# A nanobody against Aliicoccus persicus 4a-hydroxytetrahydrobiopterin dehydratase

The surface that the binder covered on this dehydratase was a patch of strands and neighbouring loops, with charged, polar and hydrophobic side chains. Nothing was measured experimentally: all structures and binding effects are computational predictions.

Target sequence: MSVMEQVKKLEDKDWVLKNDDLIVKKFTFENHLDGANFAKKVSVYAEAVIHHPEIRIGYKEVTVGWRTYSEDGLTEKDVAGAKATDRLFKVMF

Starting nanobody (VHH, 114 residues): QVQLVESGGGLVQVGGSLRLSCVVSGSTFSGYAVGWYRQAPGKRREMVADILPDGRTYYAGSVKGRFTISRDNAKKTSYLQMNNVKPEDTGVYYCRLFPFDDYWGQGTQVTVSS

Here is the predicted structure of the unmutated complex.
Amino acid sequence: MSVMEQVKKLEDKDWVLKNDDLIVKKFTFENHLDGANFAKKVSVYAEAVIHHPEIRIGYKEVTVGWRTYSEDGLTEKDVAGAKATDRLFKVMF
Amino acid sequence: QVQLVESGGGLVQVGGSLRLSCVVSGSTFSGYAVGWYRQAPGKRREMVADILPDGRTYYAGSVKGRFTISRDNAKKTSYLQMNNVKPEDTGVYYCRLFPFDDYWGQGTQVTVSS
Repeated sequence: MSVMEQVKKLEDKDWVLKNDDLIVKKFTFENHLDGANFAKKVSVYAEAVIHHPEIRIGYKEVTVGWRTYSEDGLTEKDVAGAKATDRLFKVMF
Repeated sequence: QVQLVESGGGLVQVGGSLRLSCVVSGSTFSGYAVGWYRQAPGKRREMVADILPDGRTYYAGSVKGRFTISRDNAKKTSYLQMNNVKPEDTGVYYCRLFPFDDYWGQGTQVTVSS
């Protein structure tokens, strides 16, 4: 299954594909600290696999964007990152 | 309303240099990555360079060593310095502000002539 085929399946999980090179999802929280803690857990994953998303922490919101900048687009690492992000959210909340 | 306005395009001779600018208004700037993309007629729009909020830069292989992306957060501006230009650098150059929102400029034409 190609990277793009796997990305298409992530759209069913509310990941948004932008310009065929970026997948983004917004997560919402009951309180602000839950969002900050979630962002930290995503960052722990990113450090472990040495592949990092862009993360924005807004008030009771966290937006996570996966992209492989060195490959000018999306790779298997971004798909794995998106899946891990969803898994972390499900486990924590 | 967010606007991205590219400028600095034009005609440049092979081997020459050109500096493009992208000025952003109506939004914060410092928290976004900035990308430069280009599109030649009949081709897909391609990434040229990215600069992240923390200053890390990435380049397409075809422009590495010749192009330099930079940003000035105080002026809400990104620059693309194009050196040693080649015919394949011809196209419309767009700036992009991403990933939390995805804003695109209208583009500026660069034409490389012999």

Numbering runs sequentially along each chain, without an antibody scheme. A script chose the swaps, always in the binder, and made each variant from the running best. The starting design had no reliable modelled position on the target.

## CDR3 and the strand surface

The first variant combined Tyr58Arg in CDR2 with Phe98Leu in CDR3, and predicted binding deteriorated. Neither it nor the start docked convincingly, so no contacts could explain the difference. The start remained the running best.

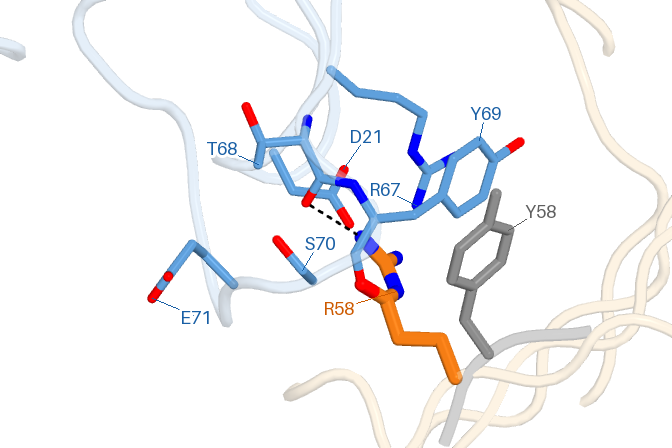
Tyr58Arg near target Arg67, Tyr69 and Ser70, with the old side chain gray, the new one orange and target residues blue. Throughout, dashed lines are the polar contacts of just the one model drawn; the discussion ignores those that don't recur across predictions.

Incorporating Phe100Leu in CDR3 greatly boosted predicted affinity. A defined complex emerged, with Leu100 lying against target strand residues Glu54, Ile55, Arg56, Thr63 and Val64. Leucine probably fitted among them more easily than a rigid aromatic ring. This variant became the running best.

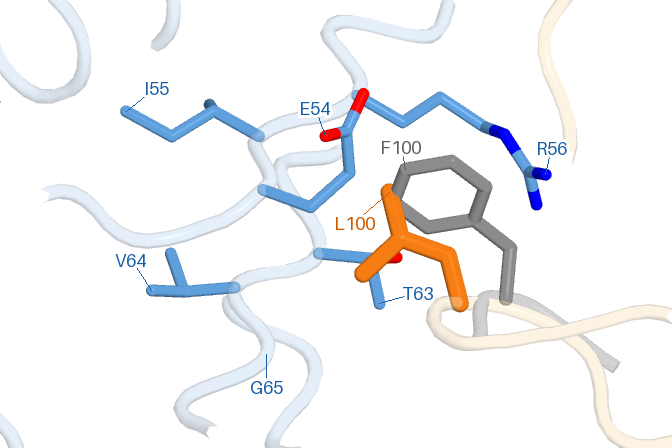
Phe100Leu beside target Glu54, Arg56 and Thr63.

Relative to that design, Arg96Phe, Phe98Gly, Leu100Tyr and Asp101Glu in CDR3 made a far poorer predicted binder, with no dependable docking. Arg96 had formed a salt bridge with target Asp21, and Asp101 with target Arg56, while Phe98 had rested on target Arg67 and Tyr69. These were all disturbed along with Leu100, so no single swap could be blamed.

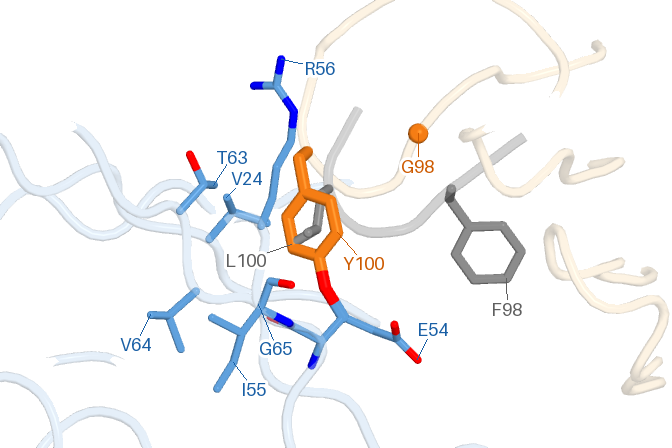
Leu100Tyr and Phe98Gly with target Val24, Glu54, Arg56 and Thr63.

## Polar contacts across the CDRs

For Tyr32Phe, Asp50Phe, Tyr58Ile and Asp101Leu, the takeaway was a steep fall in predicted binding. Tyr32 in CDR1 and Asp101 had both engaged target Arg56. In CDR2, Asp50 had paired with target Arg67, and Tyr58 had touched target Tyr69 and Ser70. The hydrophobic replacements could offer no side-chain hydrogen bonds or salt bridges, which may explain why the placement became uncertain.

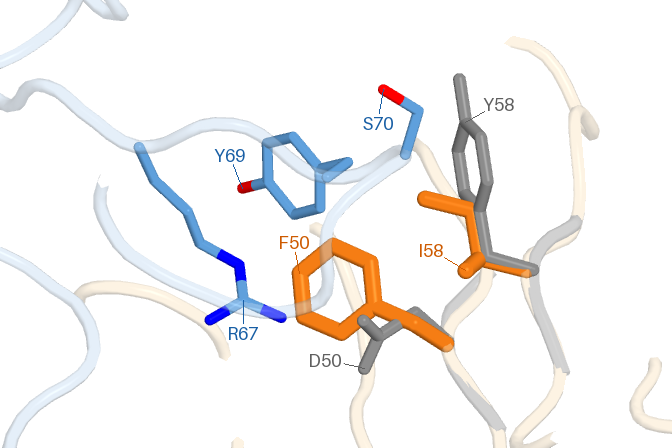
Tyr58Ile and Asp50Phe, overlaid on the earlier pose, near target Arg67, Tyr69 and Ser70.

Introducing Arg56Glu, Tyr58Asn, Phe98Met and Leu100Phe sharply reduced expected affinity and left the complex unresolved. The binder's own Arg56, in CDR2, had lacked a steady partner, whereas the other three residues had all touched the target. Restoring the original Phe100 was a plausible cause, given the earlier single swap.

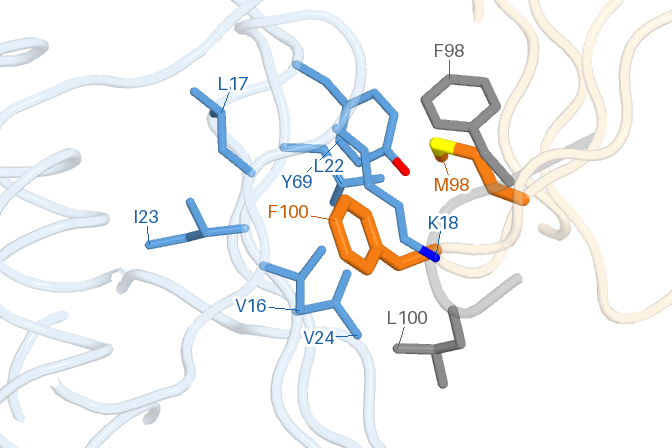
Leu100Phe and Phe98Met, overlaid on the earlier pose, with target Leu22, Val24 and Tyr69.

Asp102Glu alone, in CDR3, gave a much poorer predicted binder than the running best. Asp102 had leaned on target Lys18. Glutamate kept the charge and added only a methylene, yet no credible docking remained. Length may have mattered, but that contact hardly explained so large an effect.

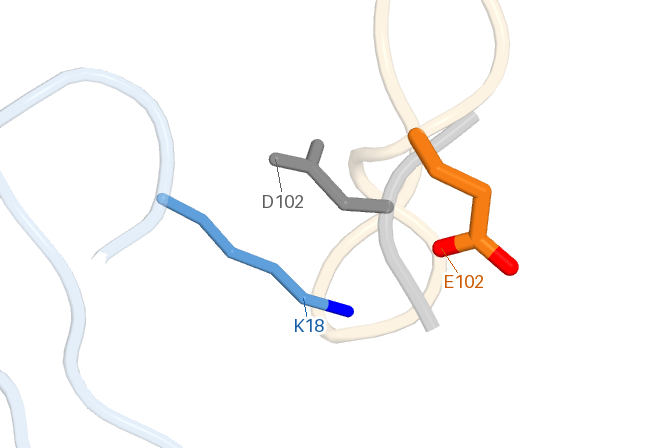
Asp102Glu, overlaid on the earlier pose, near target Lys18.

With Arg96Tyr and Leu100Ile, computed binding deteriorated severely and the binder had no settled position. Tyrosine could not reproduce the salt bridge from Arg96 to target Asp21. Isoleucine branches closer to the backbone than leucine and may have fitted the strands differently. Either swap could have been responsible.

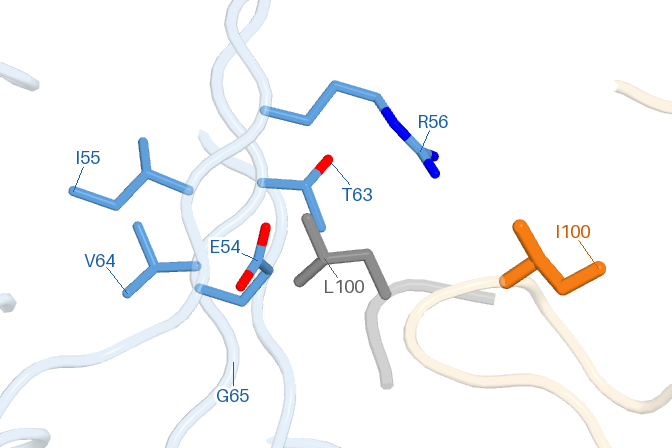
Leu100Ile, overlaid on the earlier pose, beside target Glu54, Arg56 and Thr63.

## The loop around target Arg67 and Tyr69

Incorporating Thr28Ile in CDR1 and Pro99Gly in CDR3 raised predicted affinity. Position 28 had no lasting contact either way. Pro99 had sat against target Leu22 and Glu54, whereas Gly99 made a backbone hydrogen bond to target Arg67, perhaps through its greater flexibility.

The binder's Asp102 also gained a hydrogen bond to target Asn19. Meanwhile, its Tyr37 lost a hydrogen bond to target Asp21, Asp50 lost its salt bridge to target Arg67, and Arg96 left target Asn19. Both swaps were carried forward.

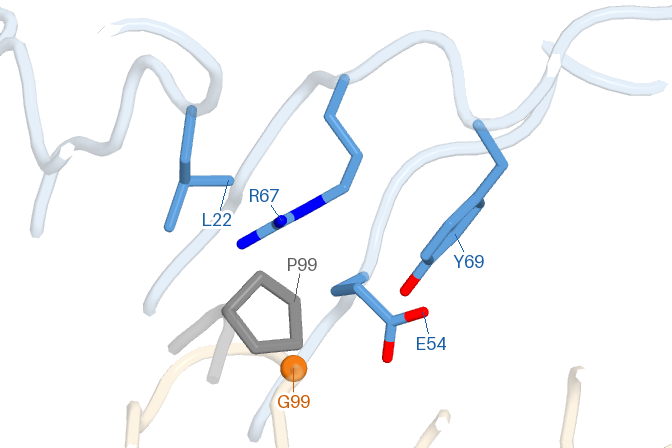
Pro99Gly among target Leu22, Glu54, Arg67 and Tyr69.

Relative to the new running best, Val34Met, Arg56Glu, Tyr58Asn and Asp102Thr made a better predicted binder. Binder positions 34 and 56 still had no steady contacts, and Asn58 touched target Tyr69 and Ser70 as tyrosine had. Thr102 kept the hydrogen bond to target Asn19 and added packing against it, while the binder's Asp50 now met target Tyr69. The closer fit may have helped, though no swap was isolated. All four were kept.

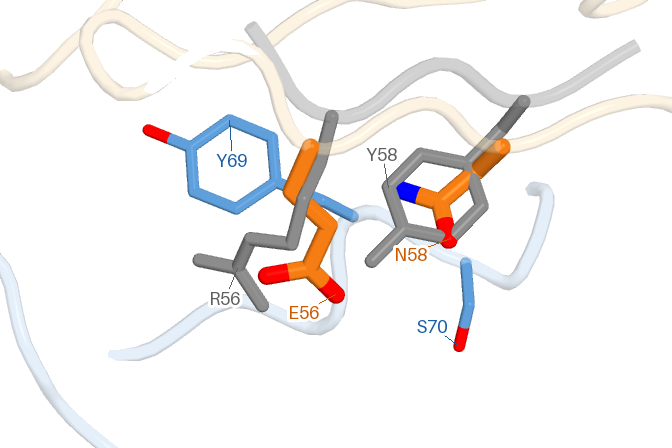
Tyr58Asn and Arg56Glu with target Tyr69 and Ser70.

The takeaway for Leu52Phe, Phe98Gln, Gly99Gln and Leu100Gln was much weaker predicted binding, without a reliable complex. Leu52 in CDR2 and Phe98 had both contacted target Tyr69, and Leu100 had covered target Glu54, Arg56 and Thr63. The glutamines probably packed less well than those hydrophobic CDR3 side chains and may have constrained the backbone at 99.

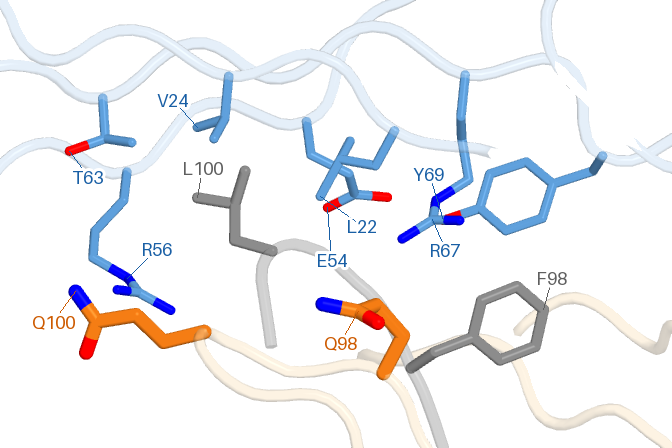
Leu100Gln and Phe98Gln, overlaid on the earlier pose, near target Glu54, Arg56, Arg67 and Tyr69.

Adding Leu52Tyr and Asn58Tyr greatly lowered expected affinity and made the docking uncertain. Both original residues had touched target Tyr69, so two larger rings may have crowded it. Tyr58 had been accommodated in earlier designs, which cast more suspicion on Tyr52 or the combination.

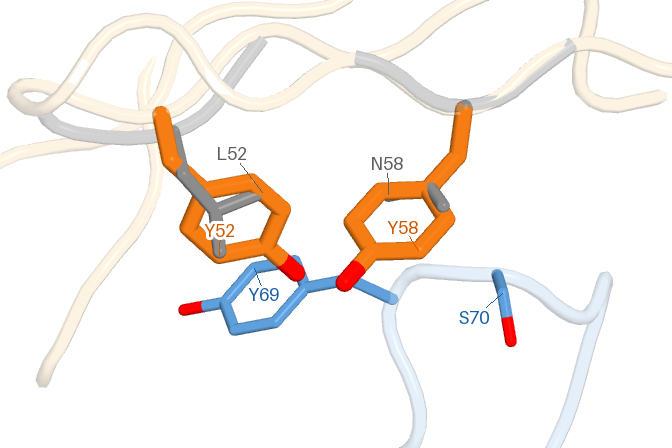
Leu52Tyr and Asn58Tyr, overlaid on the earlier pose, beside target Tyr69 and Ser70.

Against the running best, Leu52Asn and Asn58Ser made a far poorer predicted binder. The complex remained defined, but Asn52 lost hold of target Tyr69, and Ser58 only grazed target Tyr69 and Ser70. The binder's Asp50 also left that tyrosine, and framework Met47 lost its packing and backbone hydrogen bond to target Asp72. A more polar residue at 52 and a shorter one at 58 apparently loosened this whole edge.

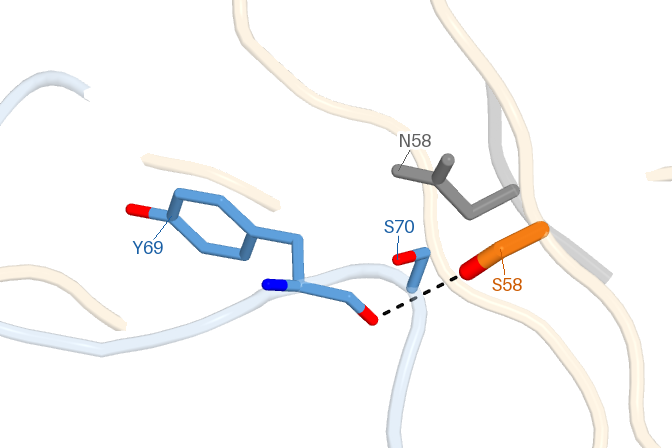
Asn58Ser beside target Tyr69 and Ser70.

## CDR3 between target Asn19 and Arg56

For Phe98Trp, Gly99Leu, Leu100Gly and Asp101Asn, predicted binding fell steeply, and no trustworthy placement was found. These swaps added bulk where the binder had met target Arg67, removed the side chain that had covered the strands, and neutralised the partner of target Arg56. Their separate effects were unknown.

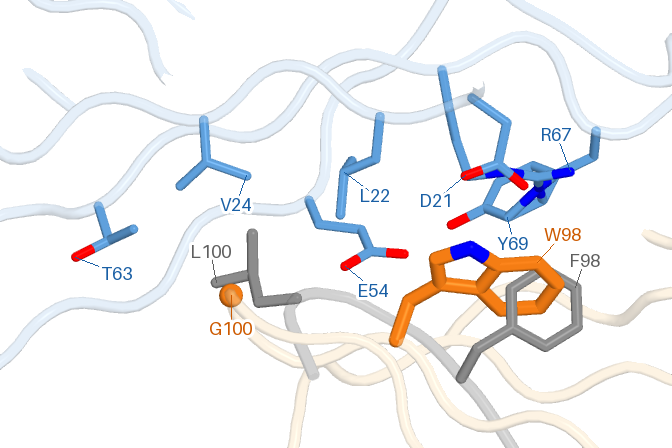
Leu100Gly and Phe98Trp with target Glu54, Thr63, Arg67 and Tyr69.

Incorporating Arg96Leu and Gly99Gln cut computed affinity heavily and left the orientation in doubt. Arg96 had sat near the like-charged target Arg67, but leucine removed the salt bridge to target Asp21 along with any repulsion. Gln99 may also have hindered the backbone shape that let glycine bond to target Arg67.

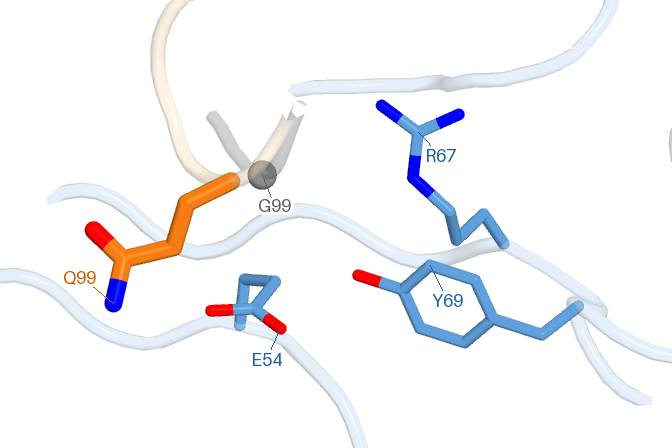
Gly99Gln, overlaid on the earlier pose, near target Glu54, Arg67 and Tyr69.

Compared with the running best, Arg96Ser, Phe98Leu, Leu100Ile and Asp101Gly gave a much poorer predicted binder that did not dock reliably. The charges that had paired with target Asp21 and Arg56 were gone. Positions 98 and 100 stayed hydrophobic, but that alone was apparently insufficient.

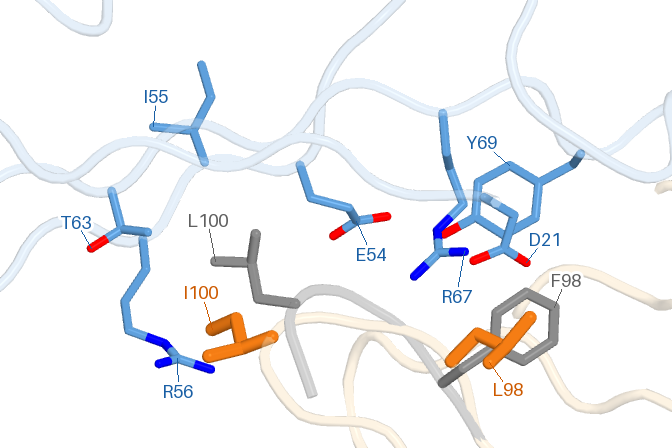
Leu100Ile and Phe98Leu, overlaid on the earlier pose, with target Glu54, Arg56, Arg67 and Tyr69.

With Met34Val, Asn58His, Gly99Ser and Thr102Gly, the takeaway was a large drop in predicted binding and an ill-defined complex. Glycine could not replace the packing of Thr102 on target Asn19. Ser99 and His58 added bulk near target Arg67 and Tyr69, while Met34 had made no steady contact. The cause could not be assigned to one swap.

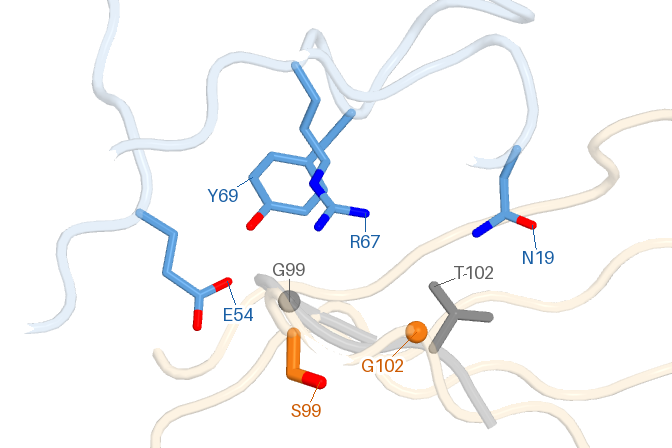
Gly99Ser and Thr102Gly with target Asn19, Glu54, Arg67 and Tyr69.

## The whole interface

The best design overall carried Thr28Ile, Val34Met, Arg56Glu, Tyr58Asn, Pro99Gly, Phe100Leu and Asp102Thr. It was predicted to bind far better than the start, although its interface was modelled with only moderate confidence.

Final sequence: QVQLVESGGGLVQVGGSLRLSCVVSGSIFSGYAMGWYRQAPGKRREMVADILPDGETNYAGSVKGRFTISRDNAKKTSYLQMNNVKPEDTGVYYCRLFGLDTYWGQGTQVTVSS

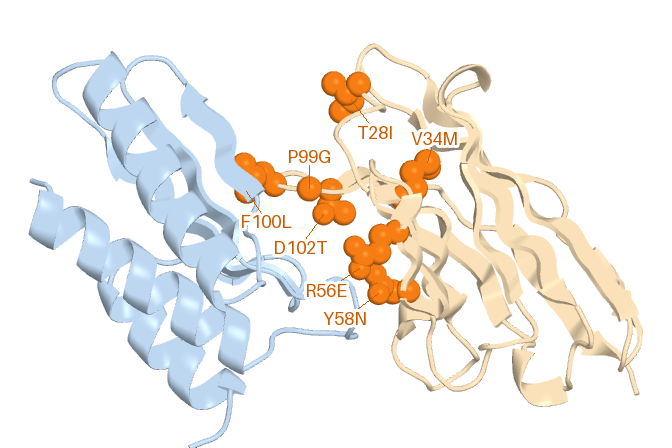
The final complex, with the target pale blue, the binder pale orange and side chains that differ from the start as orange spheres.

The predictions favored a binder anchored by CDR3. The clearest preference was for leucine over phenylalanine at 100, against target Glu54, Arg56 and Thr63. Around it, the favored design used Arg96 and Asp101 for salt bridges to target Asp21 and Arg56, Gly99 for a backbone bond to target Arg67, and a short polar Thr102 at target Asn19. Target Tyr69 was surrounded by the binder's aromatic Phe98 and hydrophobic Leu52, together with Ala33, Asp50 and Asn58, while the binder's Met47 held target Asp72.

The predictions disfavored glutamate at 102. Mostly on the evidence of combined swaps, they also argued against removing the charges at 96 and 101, replacing Phe98 or Leu100, enlarging Gly99, or putting an aromatic or polar side chain at 52.